The target is the nascent polypeptide-associated complex protein from Archaea.

Target sequence: MLPGLNPKKMQAMMKQLGMSQEEIDAKRVVIETEGKNIVINNPQIVKINMQGQENFQISGDVSEGDDEDEEIQEEDKTEEDIKTLMEKAHCLEEEARLALEKASGDLTEALISLG

Starting binder sequence: NPDDGGIGVFIGTKEEPMLGIILLVFEQAYRKGVDLYKVADFLMDSIEDVRKLIRFTKRELREDKGLSPFVKRAHRKTVKVLKERIKKLKRENQ

The two are predicted to dock like this:
């Protein structure tokens, strides 16, 4: 985060330099290779055009190798949290899963919502 | 060829894409012969943000993931300009 940066000044400078900026709304970026795939989940993507050159500035949850491992680890934690919610709130798995999703993975917030 | 109409991709942490965009602005200004000191004066008003960008740019130079000689020169000039911007901001904050 760059709190001292004025977005309007940035846009004006980019326009003066012949640069354009476009946000791309995507759930995932996959770079396929023969050895390992690079997967970026929940990406923030900005496409920059510089008069004949395109550049993609990408951030998000990056994983490499064969994998899905980062997603698997996330699912493992999620399944444990769901079990915790079911036991503490005396609810069904689907109810616990929805509550955790609405709380963006925050177990405490999910418990409060089930209450 | 990253200098001539190719496709560039930067992947980083959530704060690094903004730093990357600003660095691209300085790179494009360098390419067009625009005074980088004026770019810094116009865009960079926070000493902490300038420090972050200097650190980021030095890391890009150190890791050298295929930067062209032209881009390396642009980044080195950018670091010099940003160091002078810090001096100017410190005077203005006194």
């Amino acid at each position: 985060m760059l709190p001292g940066l004025n977005p309007k000044k940035m846009q004006a400078m980019m326009k003066q330099l012949g640069m354009s900026q476009e946000e791309i709304d995507a759930k995932r970026v996959v770079i396929e290779t023969e050895g390992k795939n690079i997967v970026i989940n929940n990406p923030q993507i900005v496409k920059i055009n510089m008069q004949g050159q395109e550049n993609f500035q990408i951030s998000g949850d990056v994983s490499e190798g064969d994998d899905e491992d980062e997603e698997i680890q996330e699912e493992d934690k999620t399944e444990e949290d769901i079990k915790t919610l079911m036991e503490k709130a005396h609810c069904l798995e689907e109810e616990a899963r929805l509550a955790l999703e609405k709380a963006s993975g925050d177990l405490t917030e999910a418990l409060i919502s089930l209450g | 060829n990253p200098d001539d109409g190719g496709i560039g991709v930067f992947i980083g942490t959530k704060e690094e894409p903004m730093l990357g965009i600003i660095l691209l602005v300085f790179e494009q200004a360098y390419r067009k012969g625009v005074d980088l000191y004026k770019v810094a004066d116009f865009l960079m008003d926070s000493i902490e943000d300038v420090r972050k960008l200097i650190r980021f740019t030095k890391r890009e130079l150190r890791e050298d993931k295929g930067l062209s000689p032209f881009v390396k020169r642009a980044h080195r000039k950018t670091v010099k300009v940003l160091k002078e911007r810090i001096k100017k901001l410190k005077r203005e904050n006194q």

Every structure and every effect on binding described here comes from computation rather than measurement.

## Mutant 1: Ala29

The binder's Ala29 changes to Pro. Against the target, this form is predicted to perform worse than the starting design. Both side chains touch target Leu17, but binder Gln28 trades its hydrogen bond to Leu17's backbone for packing, and binder Lys32 loses contact with that leucine. Proline cannot donate a backbone hydrogen bond, so it probably strains the first helix.

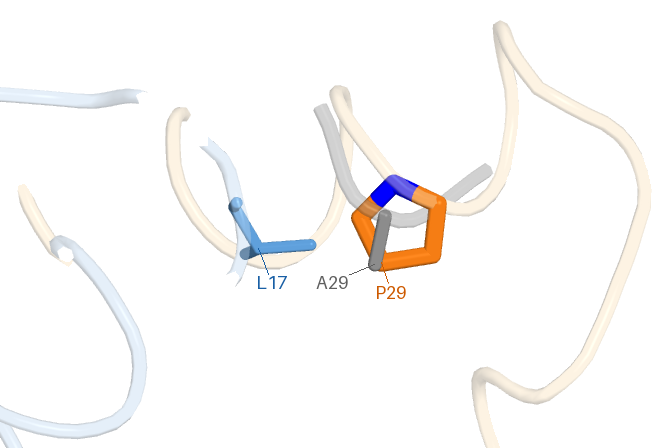
Ala29 to Pro beside target Leu17, with the old side chain gray, the new one orange and the target's residues blue. Dashes in these pictures mark polar contacts in a single prediction; the text follows the consensus of the predictions, so the two can differ.

## Mutant 2: Gly6, Gly12 and Leu43

The mutations are Gly6 to Tyr, Gly12 to Val and Leu43 to Tyr. Predicted affinity falls relative to the starting design. Loop position 6 loses its backbone hydrogen bond to target Glu54, while strand position 12 keeps its bond to target Ile58. In the second helix, Leu43 rests against target Lys9, Met10 and Met13; tyrosine retains only Lys9. The bulky, polar ring may suit these methionines poorly, though no mutation is isolated.

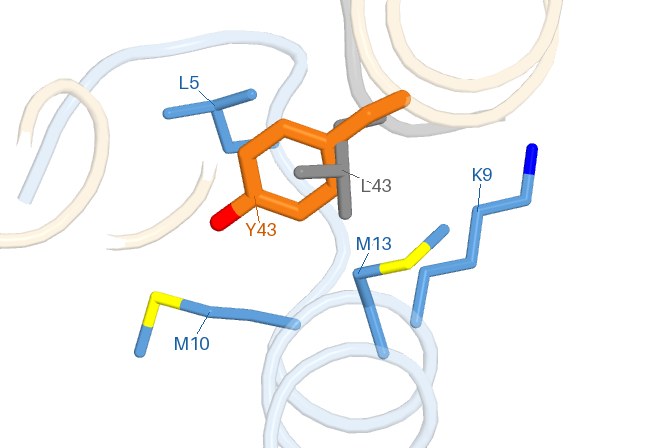
Leu43 to Tyr, with target Leu5, Lys9, Met10 and Met13.

## Mutant 3: Gly5, Thr13 and Ile21

Changing Gly5 to Ala, Thr13 to Asp and Ile21 to Val is expected to leave affinity intact. The two loop positions only graze the target, before and after. In the first helix, Val21 keeps isoleucine's contacts with target Met14, Val46, Ile48 and Gln57, suggesting that a smaller branched side chain suffices. The starting design stays.

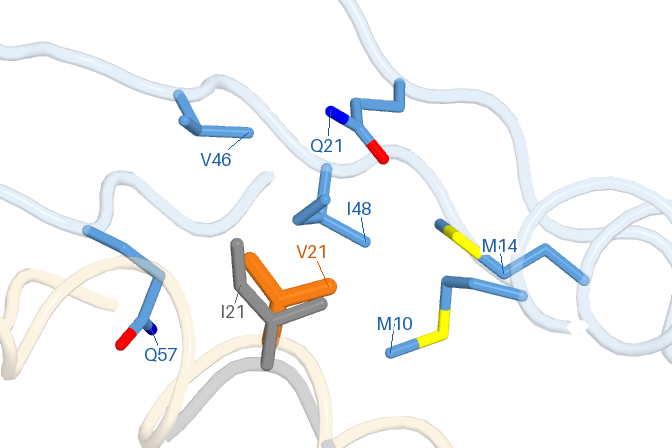
Binder Ile21 to Val, with target Met10, Met14, Gln21, Val46, Ile48 and Gln57.

## Mutant 4: Gly20

For the Gly20 to Asn variant, predicted binding improves. Glycine, in the first helix, hardly reaches target Gln57, whereas asparagine lies against it and forms a hydrogen bond. Amides pair well because each can both donate and accept, which plausibly outweighs the packing lost by binder Phe10, Ile21 and Leu24. This becomes the best design so far.

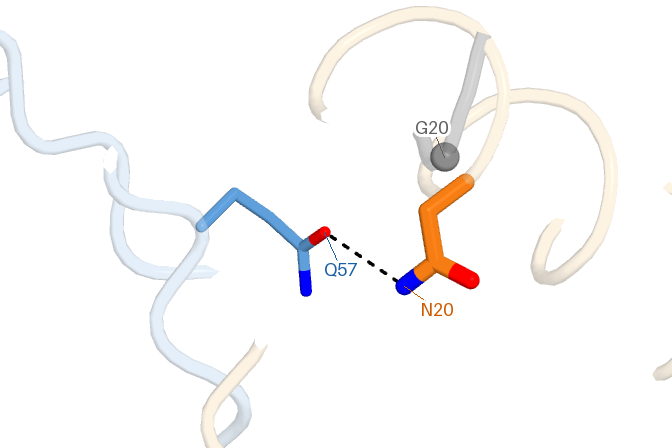
Gly20 to Asn beside target Gln57.

## Mutant 5: Val9

According to the prediction, the Val9 to Ile variant binds no differently from the best design so far. Both branched residues suit the binder's strand, and both only brush target Phe56 and Ile58. The extra carbon adds no firm contact, and Val9 stays.

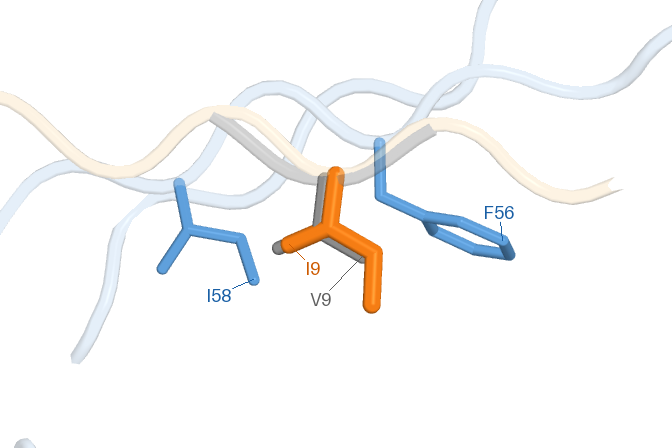
Val9 to Ile, with target Phe56 and Ile58.

## Mutant 6: Arg31

The Arg31 to His mutation, in the first helix, is predicted to preserve affinity. Arginine skims target Gln51, and histidine hydrogen-bonds to it. A bond to this loop residue may gain little over bonding with water. Arg31 stays.

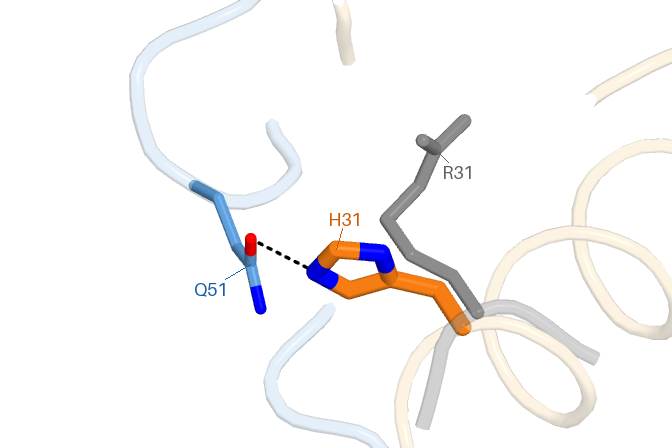
Arg31 to His beside target Gln51.

## Mutant 7: Gln28

The Gln28 to Arg form is predicted to perform on a par with the best design so far. Arginine keeps the hydrogen bond to target Leu17's backbone and the contact with target Met19. It adds packing against Leu17 and a hydrogen bond to target Gln51, but gives up target Met50. These changes may cancel, and the mutation is not kept.

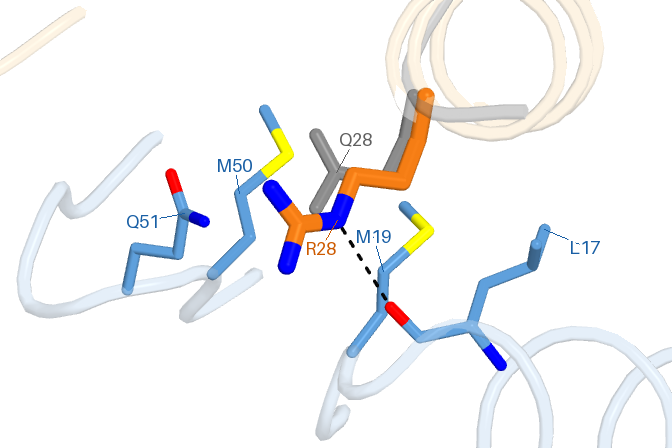
Gln28 to Arg, with target Leu17, Met19, Met50 and Gln51.

## Mutant 8: Asn20, Lys32 and Phe42

With Asn20 to Thr, Lys32 to Arg and Phe42 to Leu, predicted affinity falls sharply below the best design so far. Thr20 touches target Gln57 without the hydrogen bond. In the second helix, Leu42 keeps target Lys9 but loses Met13, and binder Asp45's salt bridge to Lys9 disappears. Arg32 gains a hydrogen bond to target Leu17's backbone, which apparently cannot compensate. Any of the three mutations could contribute to the drop.

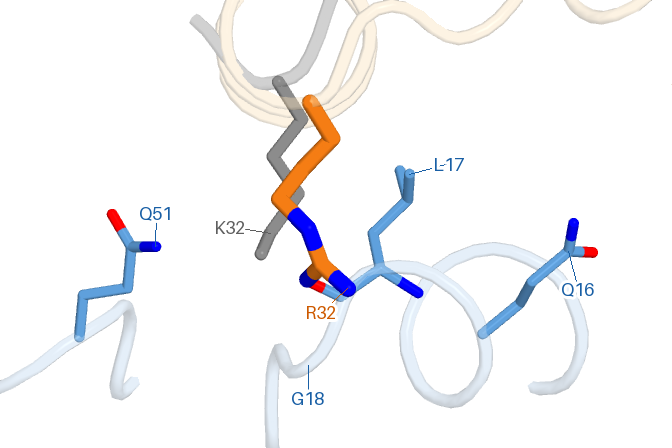
Lys32 to Arg, with target Gln16, Leu17, Gly18 and Gln51.

## Mutant 9: Phe10, Arg31 and Phe42

Changing Phe10 to Ile, Arg31 to Ile and Phe42 to Ala is expected to lower affinity. Pairing between the binder's strand and the target's frays: backbone hydrogen bonds vanish between binder position 10 and target Phe56, binder Gly8 and target Glu54, and binder Gly12 and target Ile58. Ile31 makes no lasting contact, and Ala42 scarcely reaches target Lys9 and Met13. Poorer pairing and lost packing are both plausible causes. The mutant is set aside.

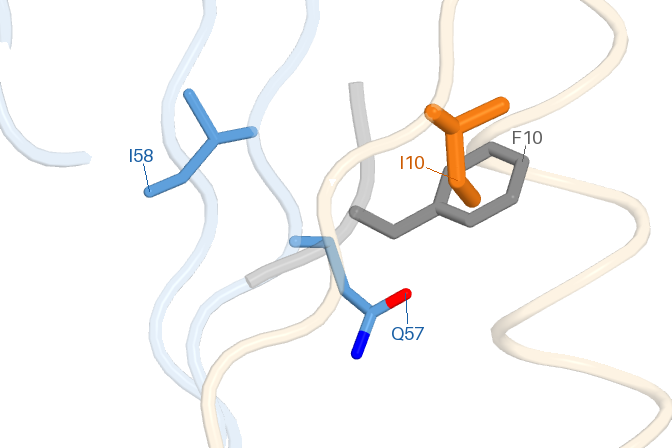
Phe10 to Ile near target Gln57 and Ile58, with the old binder laid onto the new pose.

## Mutant 10: Phe10, Met18 and Asp49

For the variant with Phe10 to Trp, Met18 to Arg and Asp49 to Val, predicted binding deteriorates. Trp10 keeps the strand's hydrogen bonds and adds contact with target Gln57, while binder Asn20 loses its packing there. Arg18 exchanges target Met1 and Leu5 for Leu2, bringing charge to a hydrophobic stretch. In the third helix, Val49 still touches Leu2 but cannot make aspartate's hydrogen bond to target Gly4's backbone. Their separate effects are unknown, and none is kept.

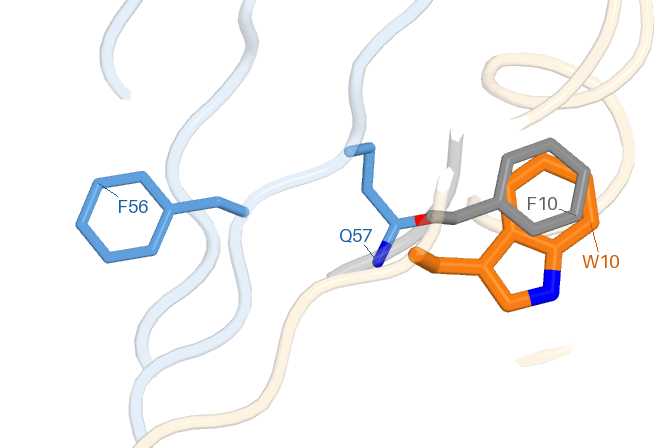
Phe10 to Trp, with target Phe56 and Gln57.

## Mutant 11: Gly6

According to the prediction, the Gly6 to Asn variant binds about as well as the best design so far. Like tyrosine earlier, asparagine loses the backbone hydrogen bond to target Glu54. That bond therefore seems dispensable, and is unlikely to explain mutant 2 alone. Gly6 stays.

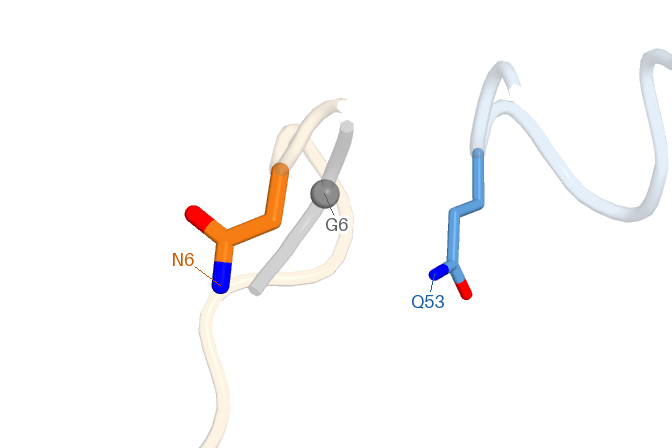
Gly6 to Asn beside target Gln53.

## Mutant 12: Phe42

The Phe42 to Tyr mutation is predicted to preserve affinity. Either ring covers target Lys9 and Met13, whereas leucine and alanine covered less in their combined mutants. An aromatic face seems to suit these long, flexible side chains, with no benefit from the hydroxyl. Phe42 stays.

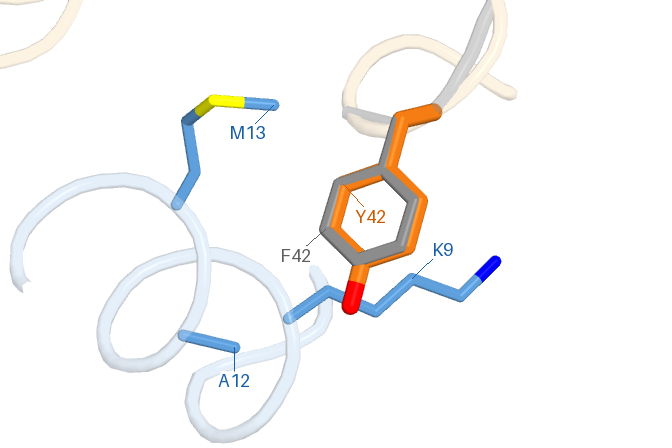
Phe42 to Tyr, with target Lys9, Ala12 and Met13.

## Mutant 13: Leu43

The Leu43 to Ala form is predicted to perform worse than the best design so far. Leucine's packing against target Lys9, Met10 and Met13 gives way to glancing contacts with target Gly4, Leu5 and Met10. Alanine is probably too short. Since tyrosine also lost the methionines, shape seems to matter as well as bulk. Leu43 stays.

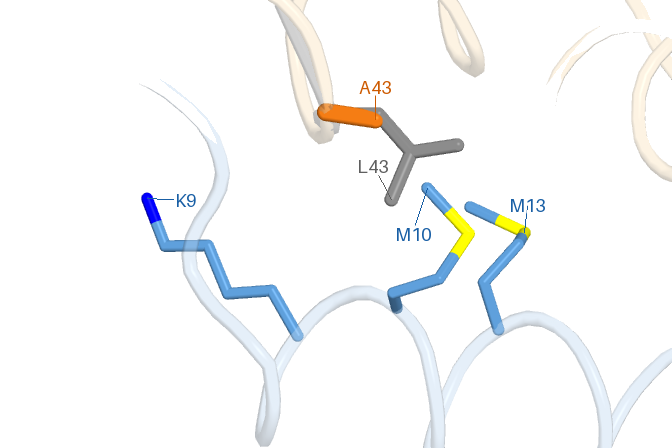
Leu43 to Ala, with target Lys9, Met10 and Met13.

## Mutant 14: Val39

For the Val39 to Leu variant, predicted affinity stays level. Both residues meet target Met13 from the second helix, so either aliphatic side chain appears adequate. New contacts from binder Ile21 and Val25 to target Met14 bring no evident gain, and Val39 stays.

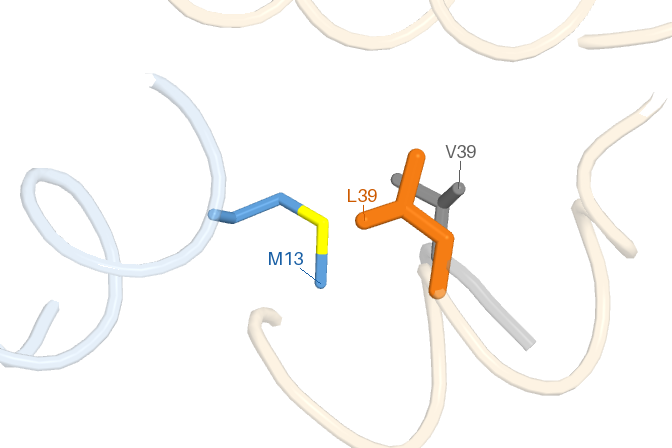
Val39 to Leu beside target Met13.

## Mutant 15: Pro17

Changing the binder's Pro17 to Val is expected to raise affinity. Proline, early in the first helix, only grazes target Gln57, Ile58 and Ser59, while valine settles against Gln57 and Ser59. Binder Ile21 and Val25 also reach target Met14, and binder Asn20 loses its packing on Gln57. Because those Met14 contacts brought no gain in mutant 14, valine's closer fit to the target strand is the likelier explanation. This becomes the best design so far.

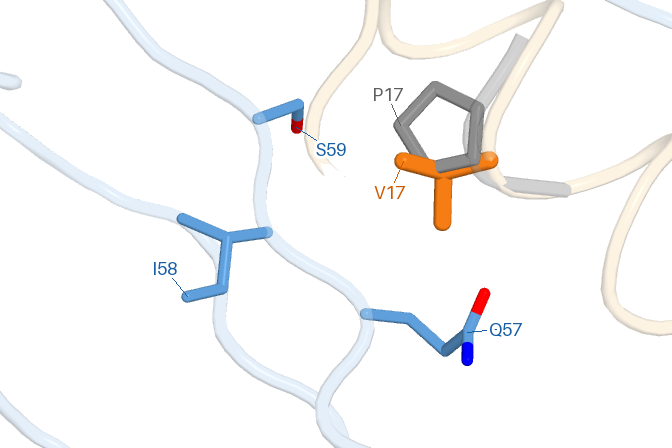
Pro17 to Val, with target Gln57, Ile58 and Ser59.

## Mutant 16: Asp3, Met18 and Gln28

For the variant with Asp3 to Leu, Met18 to Ala and Gln28 to Asn, predicted binding improves. Loop position 3 has no persistent target contact in either form. Position 18 shifts from target Leu2 and Leu5 to Met1 and Leu2, and binder Ile22 gains Leu2, perhaps because alanine leaves the target's tail more room. Asn28 keeps the hydrogen bond to target Leu17's backbone and contacts with target Met19 and Met50, but drops Gln51. No mutation can be credited alone, and all three enter the best design so far.

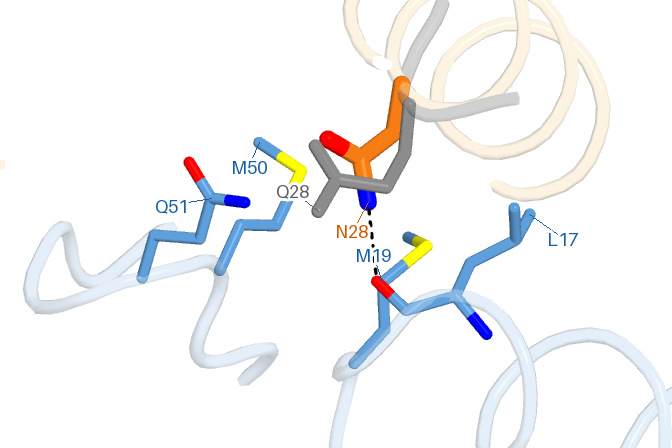
Gln28 to Asn, with target Leu17, Met19, Met50 and Gln51.

## Mutant 17: Ile22

According to the prediction, the Ile22 to Val variant binds no differently from the best design so far. The shorter side chain, in the first helix, keeps target Met10 but loses Leu2 and Leu5. Binder Val25 picks up target Met10 and Met14, which may compensate. Ile22 stays.

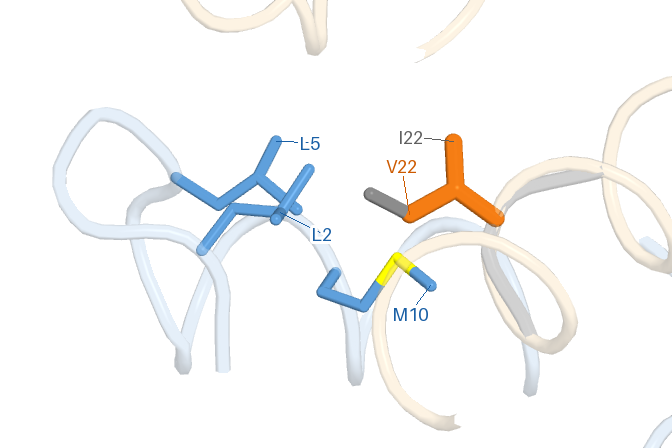
Ile22 to Val, with target Leu2, Leu5 and Met10.

## Mutant 18: Lys38

The Lys38 to Pro mutation is predicted to preserve affinity. Neither residue holds a contact with the target, though binder Val34 loses target Leu17. The position lies near the start of the second helix, where proline is usually better tolerated than deeper in. Lys38 stays.

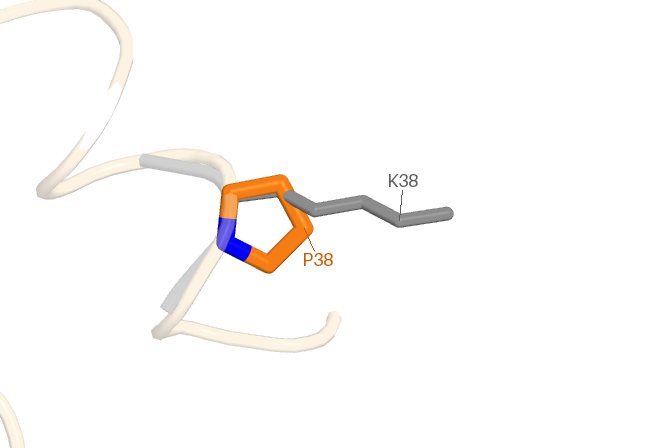
Lys38 to Pro, with no target residue close enough to be drawn.

## What the target wants

The best design overall is mutant 16, which carries Asp3 to Leu, Pro17 to Val, Met18 to Ala, Gly20 to Asn and Gln28 to Asn. It is predicted to bind far better than the start, with a confidently modelled interface.

Final binder sequence: NPLDGGIGVFIGTKEEVALNIILLVFENAYRKGVDLYKVADFLMDSIEDVRKLIRFTKRELREDKGLSPFVKRAHRKTVKVLKERIKKLKRENQ

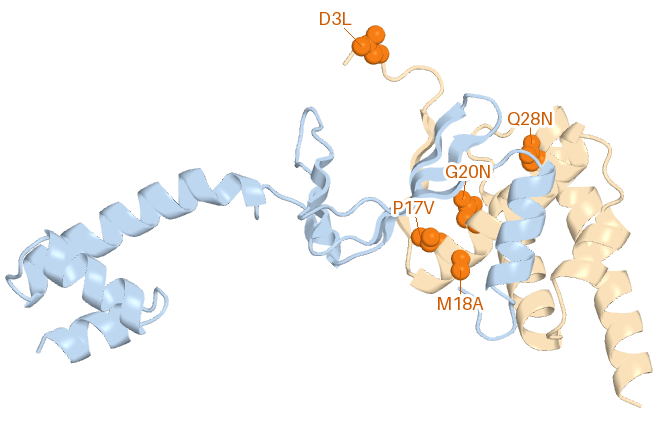
The whole final complex, with the target pale blue, the binder pale orange and side chains that differ from the start as orange spheres.

The predictions favor a binder strand whose Gly8, Phe10 and Gly12 pair by their backbones with target Glu54, Phe56 and Ile58. Beside it, target Gln57 is best met by an amide at binder position 20 and a small branched side chain at 17, the two mutations that helped on their own.

On the target's methionine-rich helix, they favor hydrophobic cover: leucine at binder position 43, an aromatic ring at 42 and aliphatic residues at 22 and 39. The best design also keeps binder Ile21 against target Ile48 and Gln57, and polar links from binder Asn28 to target Leu17's backbone, Asp45 to target Lys9 and Asp49 to target Gly4's backbone.

The predictions disfavor proline at binder position 29 and alanine at 43, as well as combinations that fray the strand pairing, uncover target Met13 or remove the polar links to target Gln57, Lys9 or Gly4. Extra hydrogen bonds to target Gln51 bring no predicted gain.